# Nanobody mutations at the FliS interface

The target is the flagellar secretion chaperone FliS from Clostridia: MNTALQQNAYQNSQTAYKQASVETSSPEKLIIMLYSKAILLLHQTEKAFEEKKLEEIHNNLLRVQDIITELDRTLDMENGGEIAQNLRELYRFYYMETIKANVKKDPSFLRPVLDFLEAFRNVWIEAARISRLGAK

The starting nanobody, numbered sequentially along its chain: QLQLVESGGGLVQAGGSMRLSCAASRNIDALFVGWHRQAPGKQRELVAKIFGSFTKYADSVKGRFTISRDNTKNTVYLQMNSLKVEDTAVYYCAALDFGSFPTYWGQGTQVTVSS

Folding the sequences together gives this model.
């Protein structure tokens, strides 16, 4: 695997999201934390569907929606180019899938959201790994 | 590196159907894959794109074309129904891997719709 592909993953993650105003934060770590929390809430929501805990389903999906909204709002649309635009399309699409799951009380809408979040969490984990190597 | 190989193009009568395939050389789970086309004398345009369950279509093909994927074969399909002469073009598969840059392109496959 050549180093240019690894550097492209790092540059893509740095370009897609706005930097925090305080240099003590790592945007990759924050993104990974938000993804992980949303994934956990979705698994808990799948279980709540099985147990027919409607209040828990509603509350958990609102929290997932808040997380997706935060991810969407922090995109750097000015400097992020096509990558930021594509991510925004995906976040808005999957936001709507969580709404459909809640309104229709149908957990089948959640699996695509989980698949998306898990795939991109792996992308951000690799980007964070490359960032640590480049920081030497 | 990512290689994309298109297949399935050819000659078809107007009103007919055709399916294009785009085989990727590796896993497509985190790939944004799209079909673009370039008609003679025109700019290349997006026809459809897919990531997971998300799809988006050009207005000119909505209701007639369907993009889909089979992750077990690392393949993305474009089902084209109710074909029109205006759909005649070279069709290109393109993929954006968020972990790589720039966009990868296939060599293209000719679709010709005769009246």
């Amino acid at each position: 695997m050549n180093t240019a592909l690894q550097q492209n993953a790092y540059q893509n993650s740095q370009t897609a999201y706005k930097q925090a105003s305080v240099e003590t934060s790592s945007p990759e770590k924050l993104i990974i934390m938000l993804y992980s929390k949303a994934i956990l809430l979705l698994h808990q929501t799948e279980k709540a569907f099985e147990e027919k805990k409607l209040e828990e389903i509603h509350n958990n999906l609102l929290r997932v929606q808040d997380i997706i909204t935060e991810l969407d709002r922090t995109l750097d649309m000015e400097n992020g180019g096509e990558i930021a635009q594509n991510l925004r399309e995906l976040y808005r699409f999957y936001y709507m899938e969580t709404i459909k799951a809640n309104v229709k009380k149908d957990p089948s809408f959640l699996r695509p959201v989980l698949d998306f979040l898990e795939a991109f969490r792996n992308v951000w984990i690799e980007a964070a790994r490359i960032s640590r190597l480049g920081a030497k | 590196q990512l290689q994309l190989v298109e297949s399935g193009g050819g000659l078809v009568q107007a009103g007919g159907s055709m399916r294009l395939s785009c085989a990727a050389s590796r896993n497509i789970d985190a790939l944004f894959v799209g079909w673009h086309r370039q008609a003679p004398g025109k700019q290349r345009e997006l026809v459809a794109k897919i990531f997971g369950s998300f799809t988006k279509y050009a207005d000119s093909v909505k209701g007639r074309f369907t993009i889909s994927r089979d992750n077990t074969k690392n393949t993305v399909y474009l089902q084209m129904n109710s074909l029109k002469v205006e759909d005649t073009a070279v069709y290109y598969c393109a993929a954006l891997d968020f972990g790589s840059f720039p966009t990868y392109w296939g060599q293209g496959t000719q679709v010709t719709v005769s009246s």

All structures and binding outcomes here are computed, not measured.

## Aspartate in place of Ser53, serine in place of Phe101

Nanobody Ser53 grazes FliS Phe93, Tyr94 and Pro112, while Phe101 makes a backbone hydrogen bond to FliS Asn8. Should you expect these mutations to boost binding?

Result: No, expect little change; the starting design remains the reference. Asp53 rests against FliS Phe93, and Ser101 finds no lasting partner.

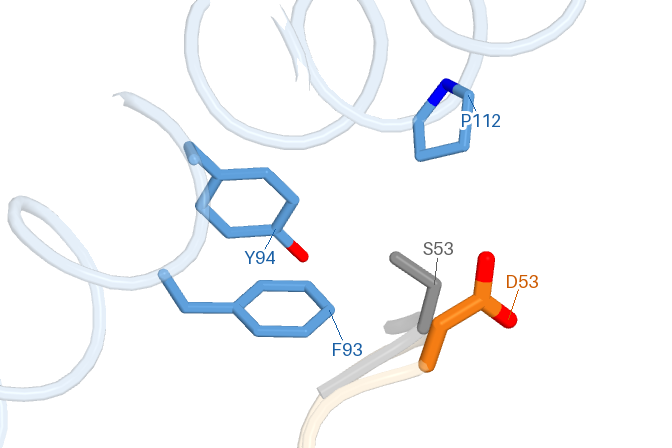
Aspartate (orange) in place of Ser53 (gray), with FliS Phe93, Tyr94 and Pro112 (blue). These views use one predicted model apiece and draw its polar contacts as dashes; the discussion ignores those that don't recur across predictions.

## Glutamine in place of Lys49, isoleucine in place of Phe98

Lys49 hydrogen-bonds to FliS Asn86 and forms a salt bridge with its Glu89. Phe98 lies against FliS Ile83, Asn86, Leu87 and Phe120. Does this pair push affinity up or down?

Result: Sharply down, the prediction says. No reliable binding geometry emerges; lost charge pairing or lost aromatic packing could be responsible.

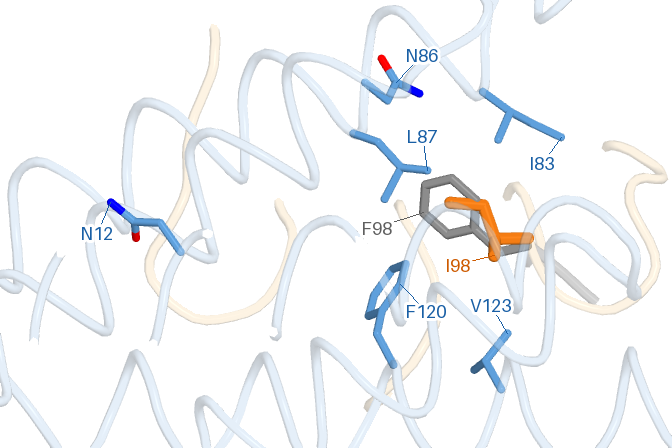
Isoleucine in place of Phe98, with FliS Ile83, Asn86, Leu87 and Phe120.

## Isoleucine in place of Ser53, phenylalanine in place of Ser100

Ser53 skims FliS around Tyr94, and Ser100 brushes FliS Leu5, Asn8 and Asn12. These mutations would impair recognition: true?

Result: True, predicted recognition is impaired. The candidate's placement is uncertain, so contacts cannot explain why.

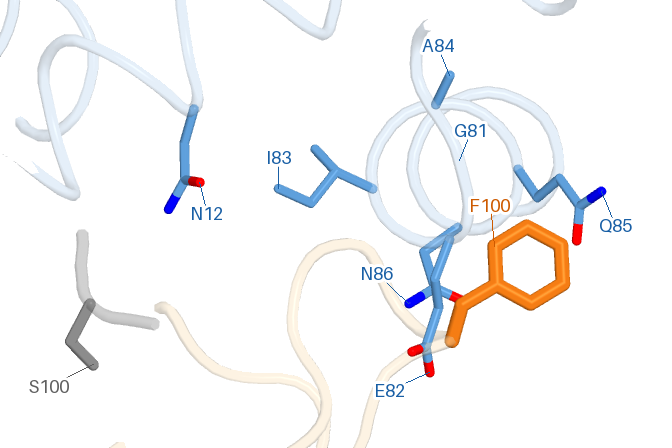
Phenylalanine in place of Ser100, overlaid on the reference pose, with FliS Asn12, Glu82 and Ile83.

## Tyrosine in place of Lys49, serine in place of Phe54

In CDR2, Lys49 pairs with FliS Glu89, and Phe54 covers FliS Glu89, Leu90 and Phe93. Should you expect tighter binding?

Result: No, expect a steep decline. The modelled arrangement is unreliable, but the pair plausibly sacrifices both a salt bridge and hydrophobic burial.

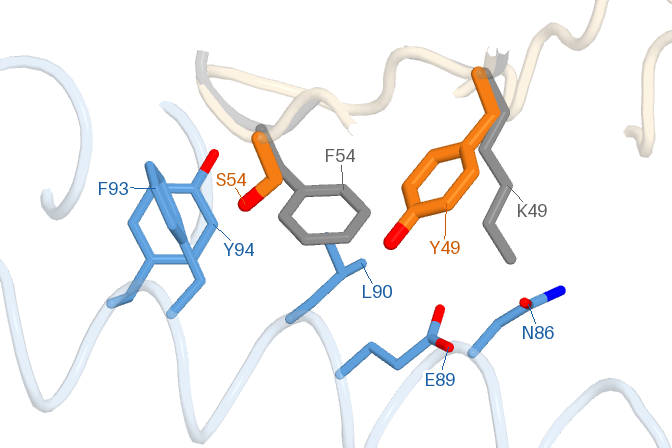
Tyrosine in place of Lys49 and serine in place of Phe54, overlaid on the reference pose, with FliS Glu89, Leu90 and Phe93.

## Glycine in place of Lys49, tyrosine in place of Ser100

Lys49 engages FliS Asn86 and Glu89, whereas Ser100 only skims the target. Does affinity rise or fall?

Result: Predicted affinity falls. No dependable pose results, though glycine's inability to pair with FliS Glu89 may contribute.

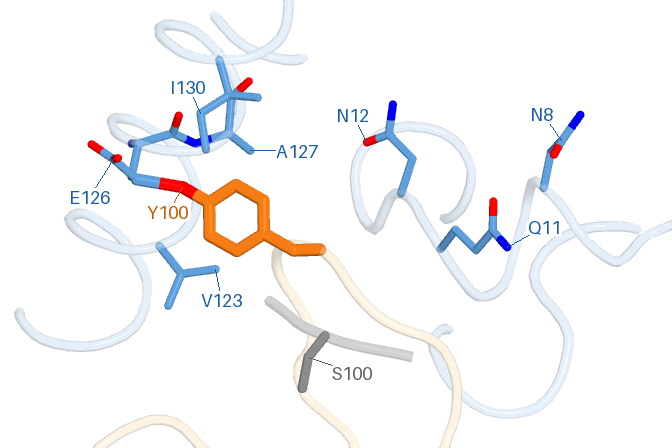
Tyrosine in place of Ser100, with FliS Asn8, Asn12 and Glu126.

## Tyrosines in place of Lys49 and Gly99

Lys49 offsets the charge of FliS Glu89, and Gly99 hydrogen-bonds to FliS Ala9, backbone to backbone. Two tyrosines here would harm recognition: true?

Result: True, modelled recognition suffers badly. With the geometry unresolved, lost charge and crowding are only possible causes.

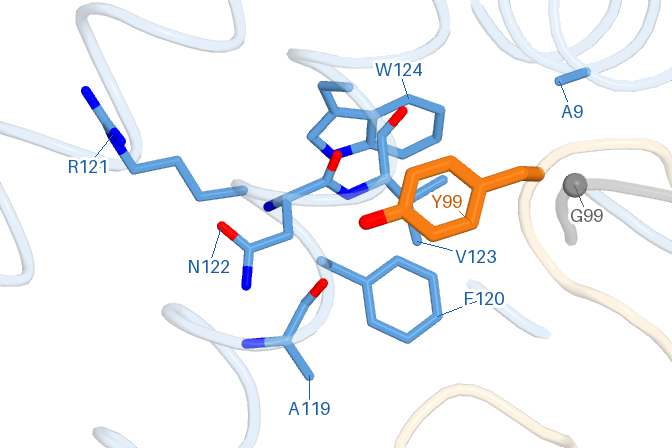
Tyrosine in place of Gly99, overlaid on the reference pose, with FliS Ala9, Phe120 and Val123.

## Phenylalanine in place of Leu96, glycine in place of Phe101

In CDR3, Leu96 just reaches FliS Asn86, and Phe101 has its backbone bond to FliS Asn8. Should you expect a boost?

Result: Yes, a boost is likely, and this candidate becomes the reference. Phe96 settles against FliS Glu82 and Ile83, Gly101 has no stable contact, and nanobody Thr103 gains a hydrogen bond to FliS Glu82. The added packing may help, but neither mutation can be credited alone.

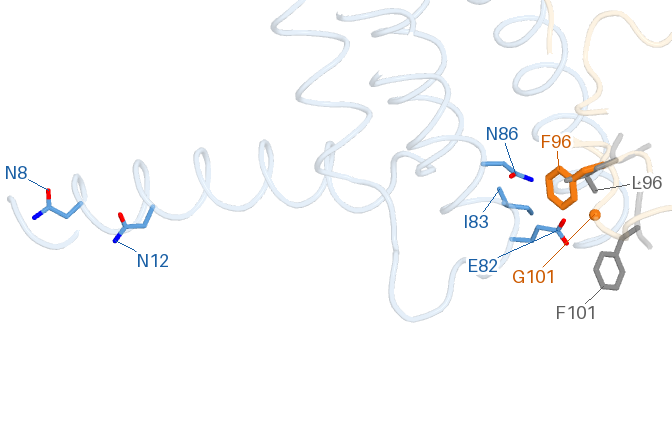
Phenylalanine in place of Leu96 and glycine in place of Phe101, with FliS Asn8, Glu82 and Ile83.

## Tyrosine in place of Phe54, valine in place of Gly99

Phe54 covers FliS Glu89, Leu90 and Phe93, and Gly99 now grazes FliS Val123. Which way does affinity move?

Result: Up, by prediction, and both mutations carry forward. Tyr54 keeps the packing and hydrogen-bonds to FliS Glu89, while nanobody Phe51 and Ser53 gain hydrogen bonds to FliS Tyr94. Val99 presses on FliS Val123, plausibly burying hydrophobic surface that glycine cannot.

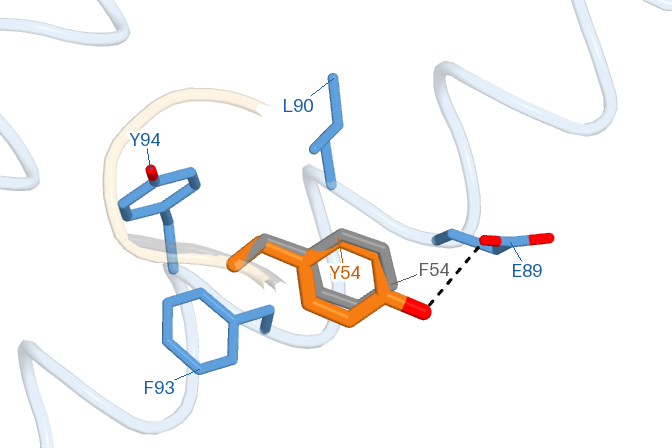
Tyrosine in place of Phe54, with the previous binder overlaid on the new pose beside FliS Glu89, Phe93 and Tyr94.

## Leucine in place of Phe98

Phe98 sits against FliS Asn86, Leu87 and Phe120. Leucine would impair recognition: true?

Result: True, and the predicted loss is large. Leu98 keeps FliS Asn86 and Phe120 but loses Leu87, and the hydrogen bonds to FliS Tyr94 disappear. The smaller side chain probably underfills this site.

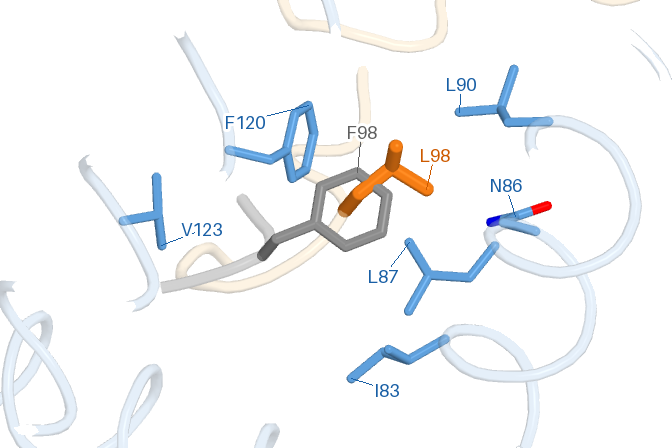
Leucine in place of Phe98, with FliS Asn86, Leu87 and Phe120.

## Asparagine in place of Phe96

Phe96 leans on FliS Glu82 and Ile83. Should you expect asparagine to strengthen binding?

Result: No, expect a large decline. Asn96 merely brushes FliS Glu82 and Asn86, and the backbone bonds to FliS Tyr94 vanish. Although nanobody Phe98 picks up FliS Ile83, a small polar amide seems a poor cover for this patch.

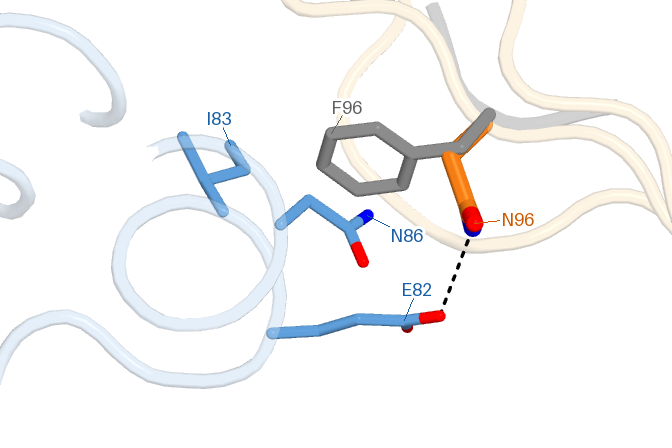
Asparagine in place of Phe96, with FliS Glu82, Ile83 and Asn86.

## Leucine in place of Phe32, phenylalanine in place of Tyr54

Phe32 in CDR1 contacts FliS Asn86 and Leu90, and Tyr54 hydrogen-bonds to FliS Glu89. Does this pair send affinity up or down?

Result: Computed affinity goes up, making this the reference. Leu32 retains only FliS Asn86, Phe54 packs without the hydrogen bond, and nanobody Val99 gains FliS Glu126. These contacts do not readily explain the gain.

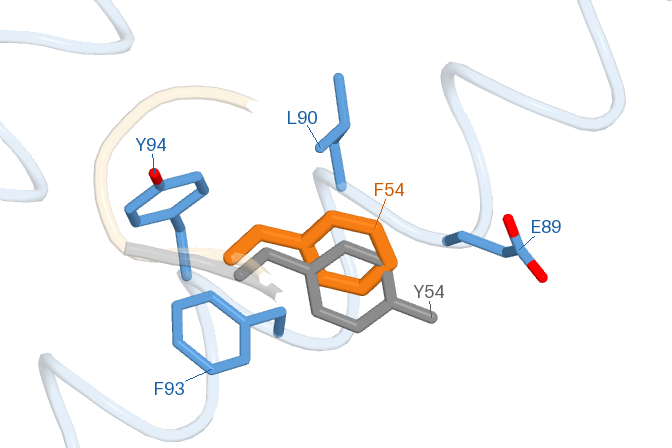
Phenylalanine in place of Tyr54, with FliS Glu89, Leu90 and Phe93.

## Asparagine in place of Ala30, alanine in place of Val99

Ala30 in CDR1 skims FliS Ala119 and Val123, while Val99 rests on FliS Val123 and Glu126. This pair would weaken recognition: true?

Result: True, predicted recognition is far poorer. Asn30 only grazes FliS Ala119, and Ala99 hardly reaches FliS Val123. Lost valine packing is a likely cause, though Asn30 may contribute.

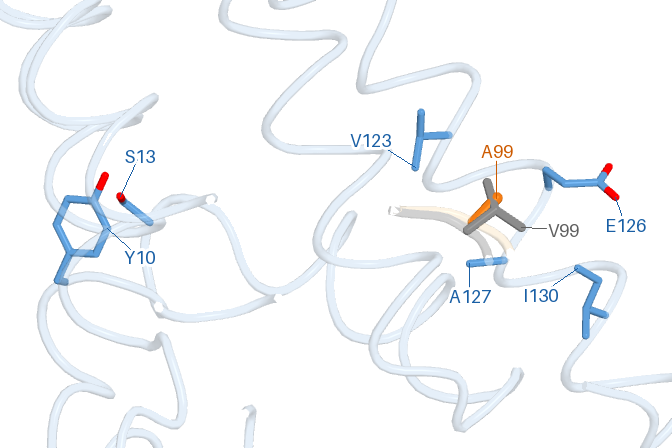
Alanine in place of Val99, with FliS Val123 and Glu126.

## Leucine in place of Phe98, with Leu32 and Phe54 present

Phe98 now contacts FliS Asn86, Leu90 and Phe120. Should you expect leucine to help binding in this setting?

Result: No, expect a sharp drop. Leu98 loses FliS Leu90 and nanobody Val99 loses FliS Glu126, although Lys49 regains its bond to FliS Asn86. Again, the ring's bulk appears important.

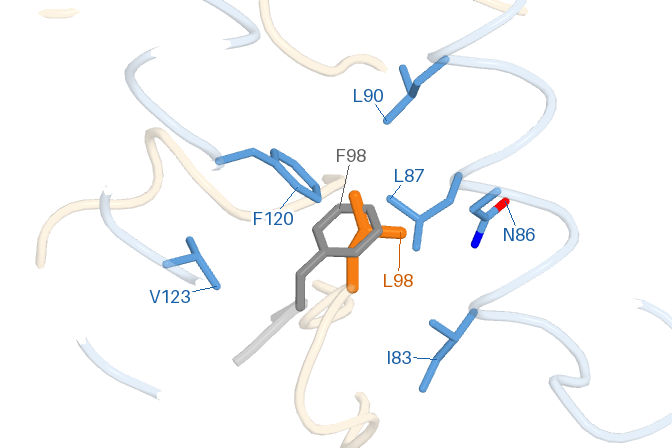
Leucine in place of Phe98, with FliS Asn86, Leu90 and Phe120.

## Arginine in place of Pro102

Pro102 in CDR3 has no persistent contact with FliS. Does arginine raise or lower affinity?

Result: It raises predicted affinity and joins the reference. Arg102 only brushes FliS Asn8, too little to explain the gain; removing proline may relax the loop.

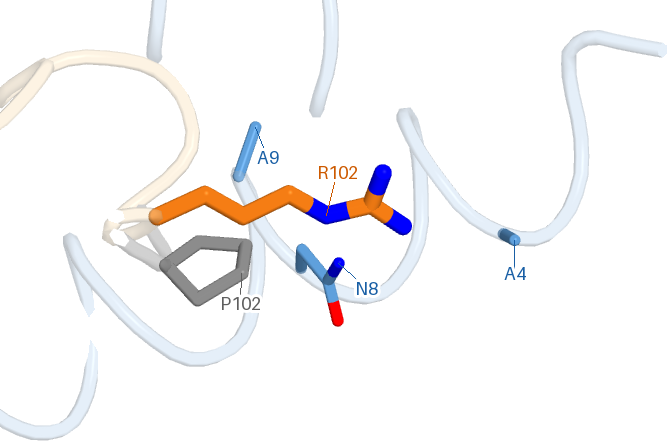
Arginine in place of Pro102, with FliS Ala4, Asn8 and Ala9.

## Arginines in place of Gly52 and Gly101

Gly52 lightly touches FliS Tyr94, and Gly101 skims FliS Asn12 and Ile83. Two arginines would impair recognition: true?

Result: Not true; predicted recognition stays about steady, and the reference stands. Arg52 forms a salt bridge with FliS Asp115, and Arg101 lies against FliS Ile83. Lost backbone bonds to FliS Tyr94 may offset these additions.

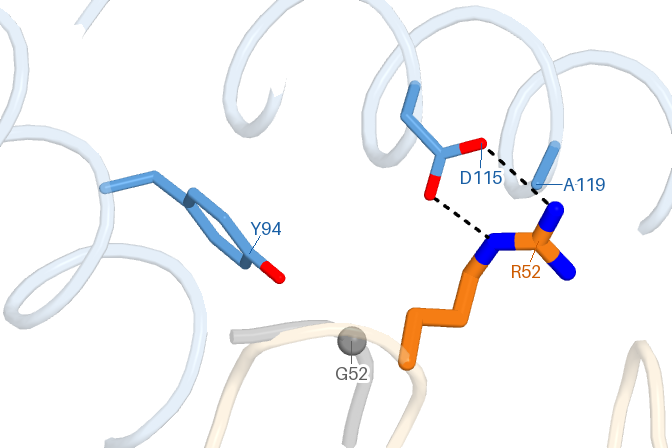
Arginine in place of Gly52, with FliS Tyr94, Asp115 and Ala119.

## Tyrosine in place of Phe54, leucine in place of Phe96

Phe54 contacts FliS Glu89, Leu90, Phe93 and Tyr94, while Phe96 covers FliS Glu82 and Ile83. Should you expect stronger binding?

Result: No, expect about the same, so neither mutation is kept. Tyr54 trades contact with FliS Tyr94 for a hydrogen bond to FliS Glu89, and Leu96 keeps phenylalanine's partners. Both positions seem to tolerate similar side chains.

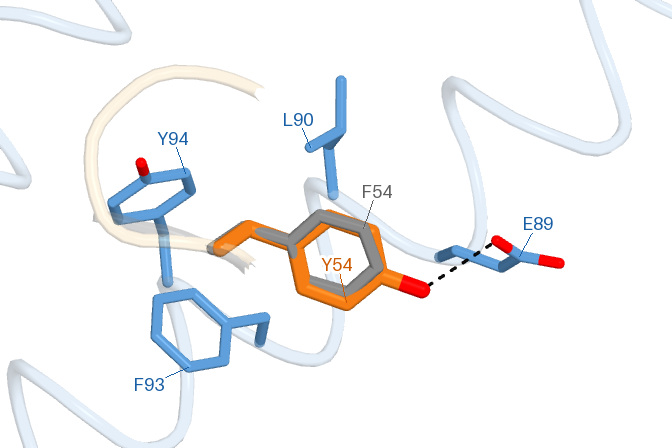
Tyrosine in place of Phe54, with FliS Glu89, Leu90, Phe93 and Tyr94.

## What the predictions favor

The best design overall: QLQLVESGGGLVQAGGSMRLSCAASRNIDALLVGWHRQAPGKQRELVAKIFGSFTKYADSVKGRFTISRDNTKNTVYLQMNSLKVEDTAVYYCAAFDFVSGRTYWGQGTQVTVSS

It differs from the start by Leu32, Phe96, Val99, Gly101 and Arg102, and is predicted to bind far better, with a confidently modelled interface.

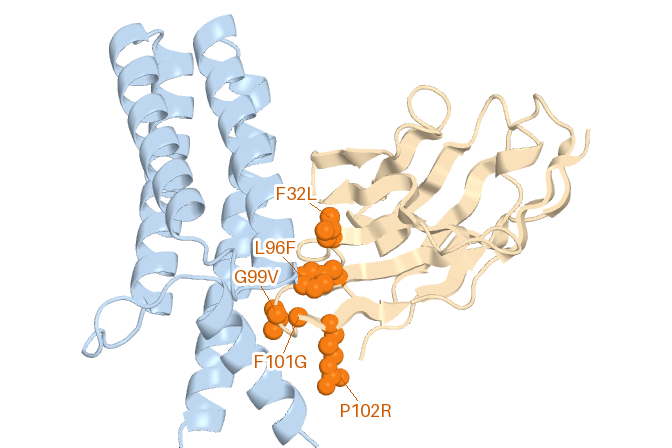
The final complex, with FliS pale blue, the nanobody pale orange and side chains that differ from the start as orange spheres.

The predictions favor hydrophobic cover for the FliS helices. In CDR3, that means phenylalanine at 98 against FliS Leu90 and Phe120, a large nonpolar residue at 96 against FliS Ile83, and probably valine at 99 against FliS Val123. Arginine is preferred to proline at 102, despite little contact.

In CDR2, the favored design sets Phe51 against FliS Leu90, Phe116 and Phe120, and an aromatic ring at 54 against FliS Phe93. Nanobody Ser53 hydrogen-bonds to FliS Tyr94, while Lys49 and Lys56 pair with FliS Glu89.

The clearest things to avoid are leucine at 98 and a small polar residue at 96. Replacing Lys49, removing the ring at 54, trimming Val99 or putting an aromatic residue at 100 also looks unfavorable, though each appears only alongside another mutation.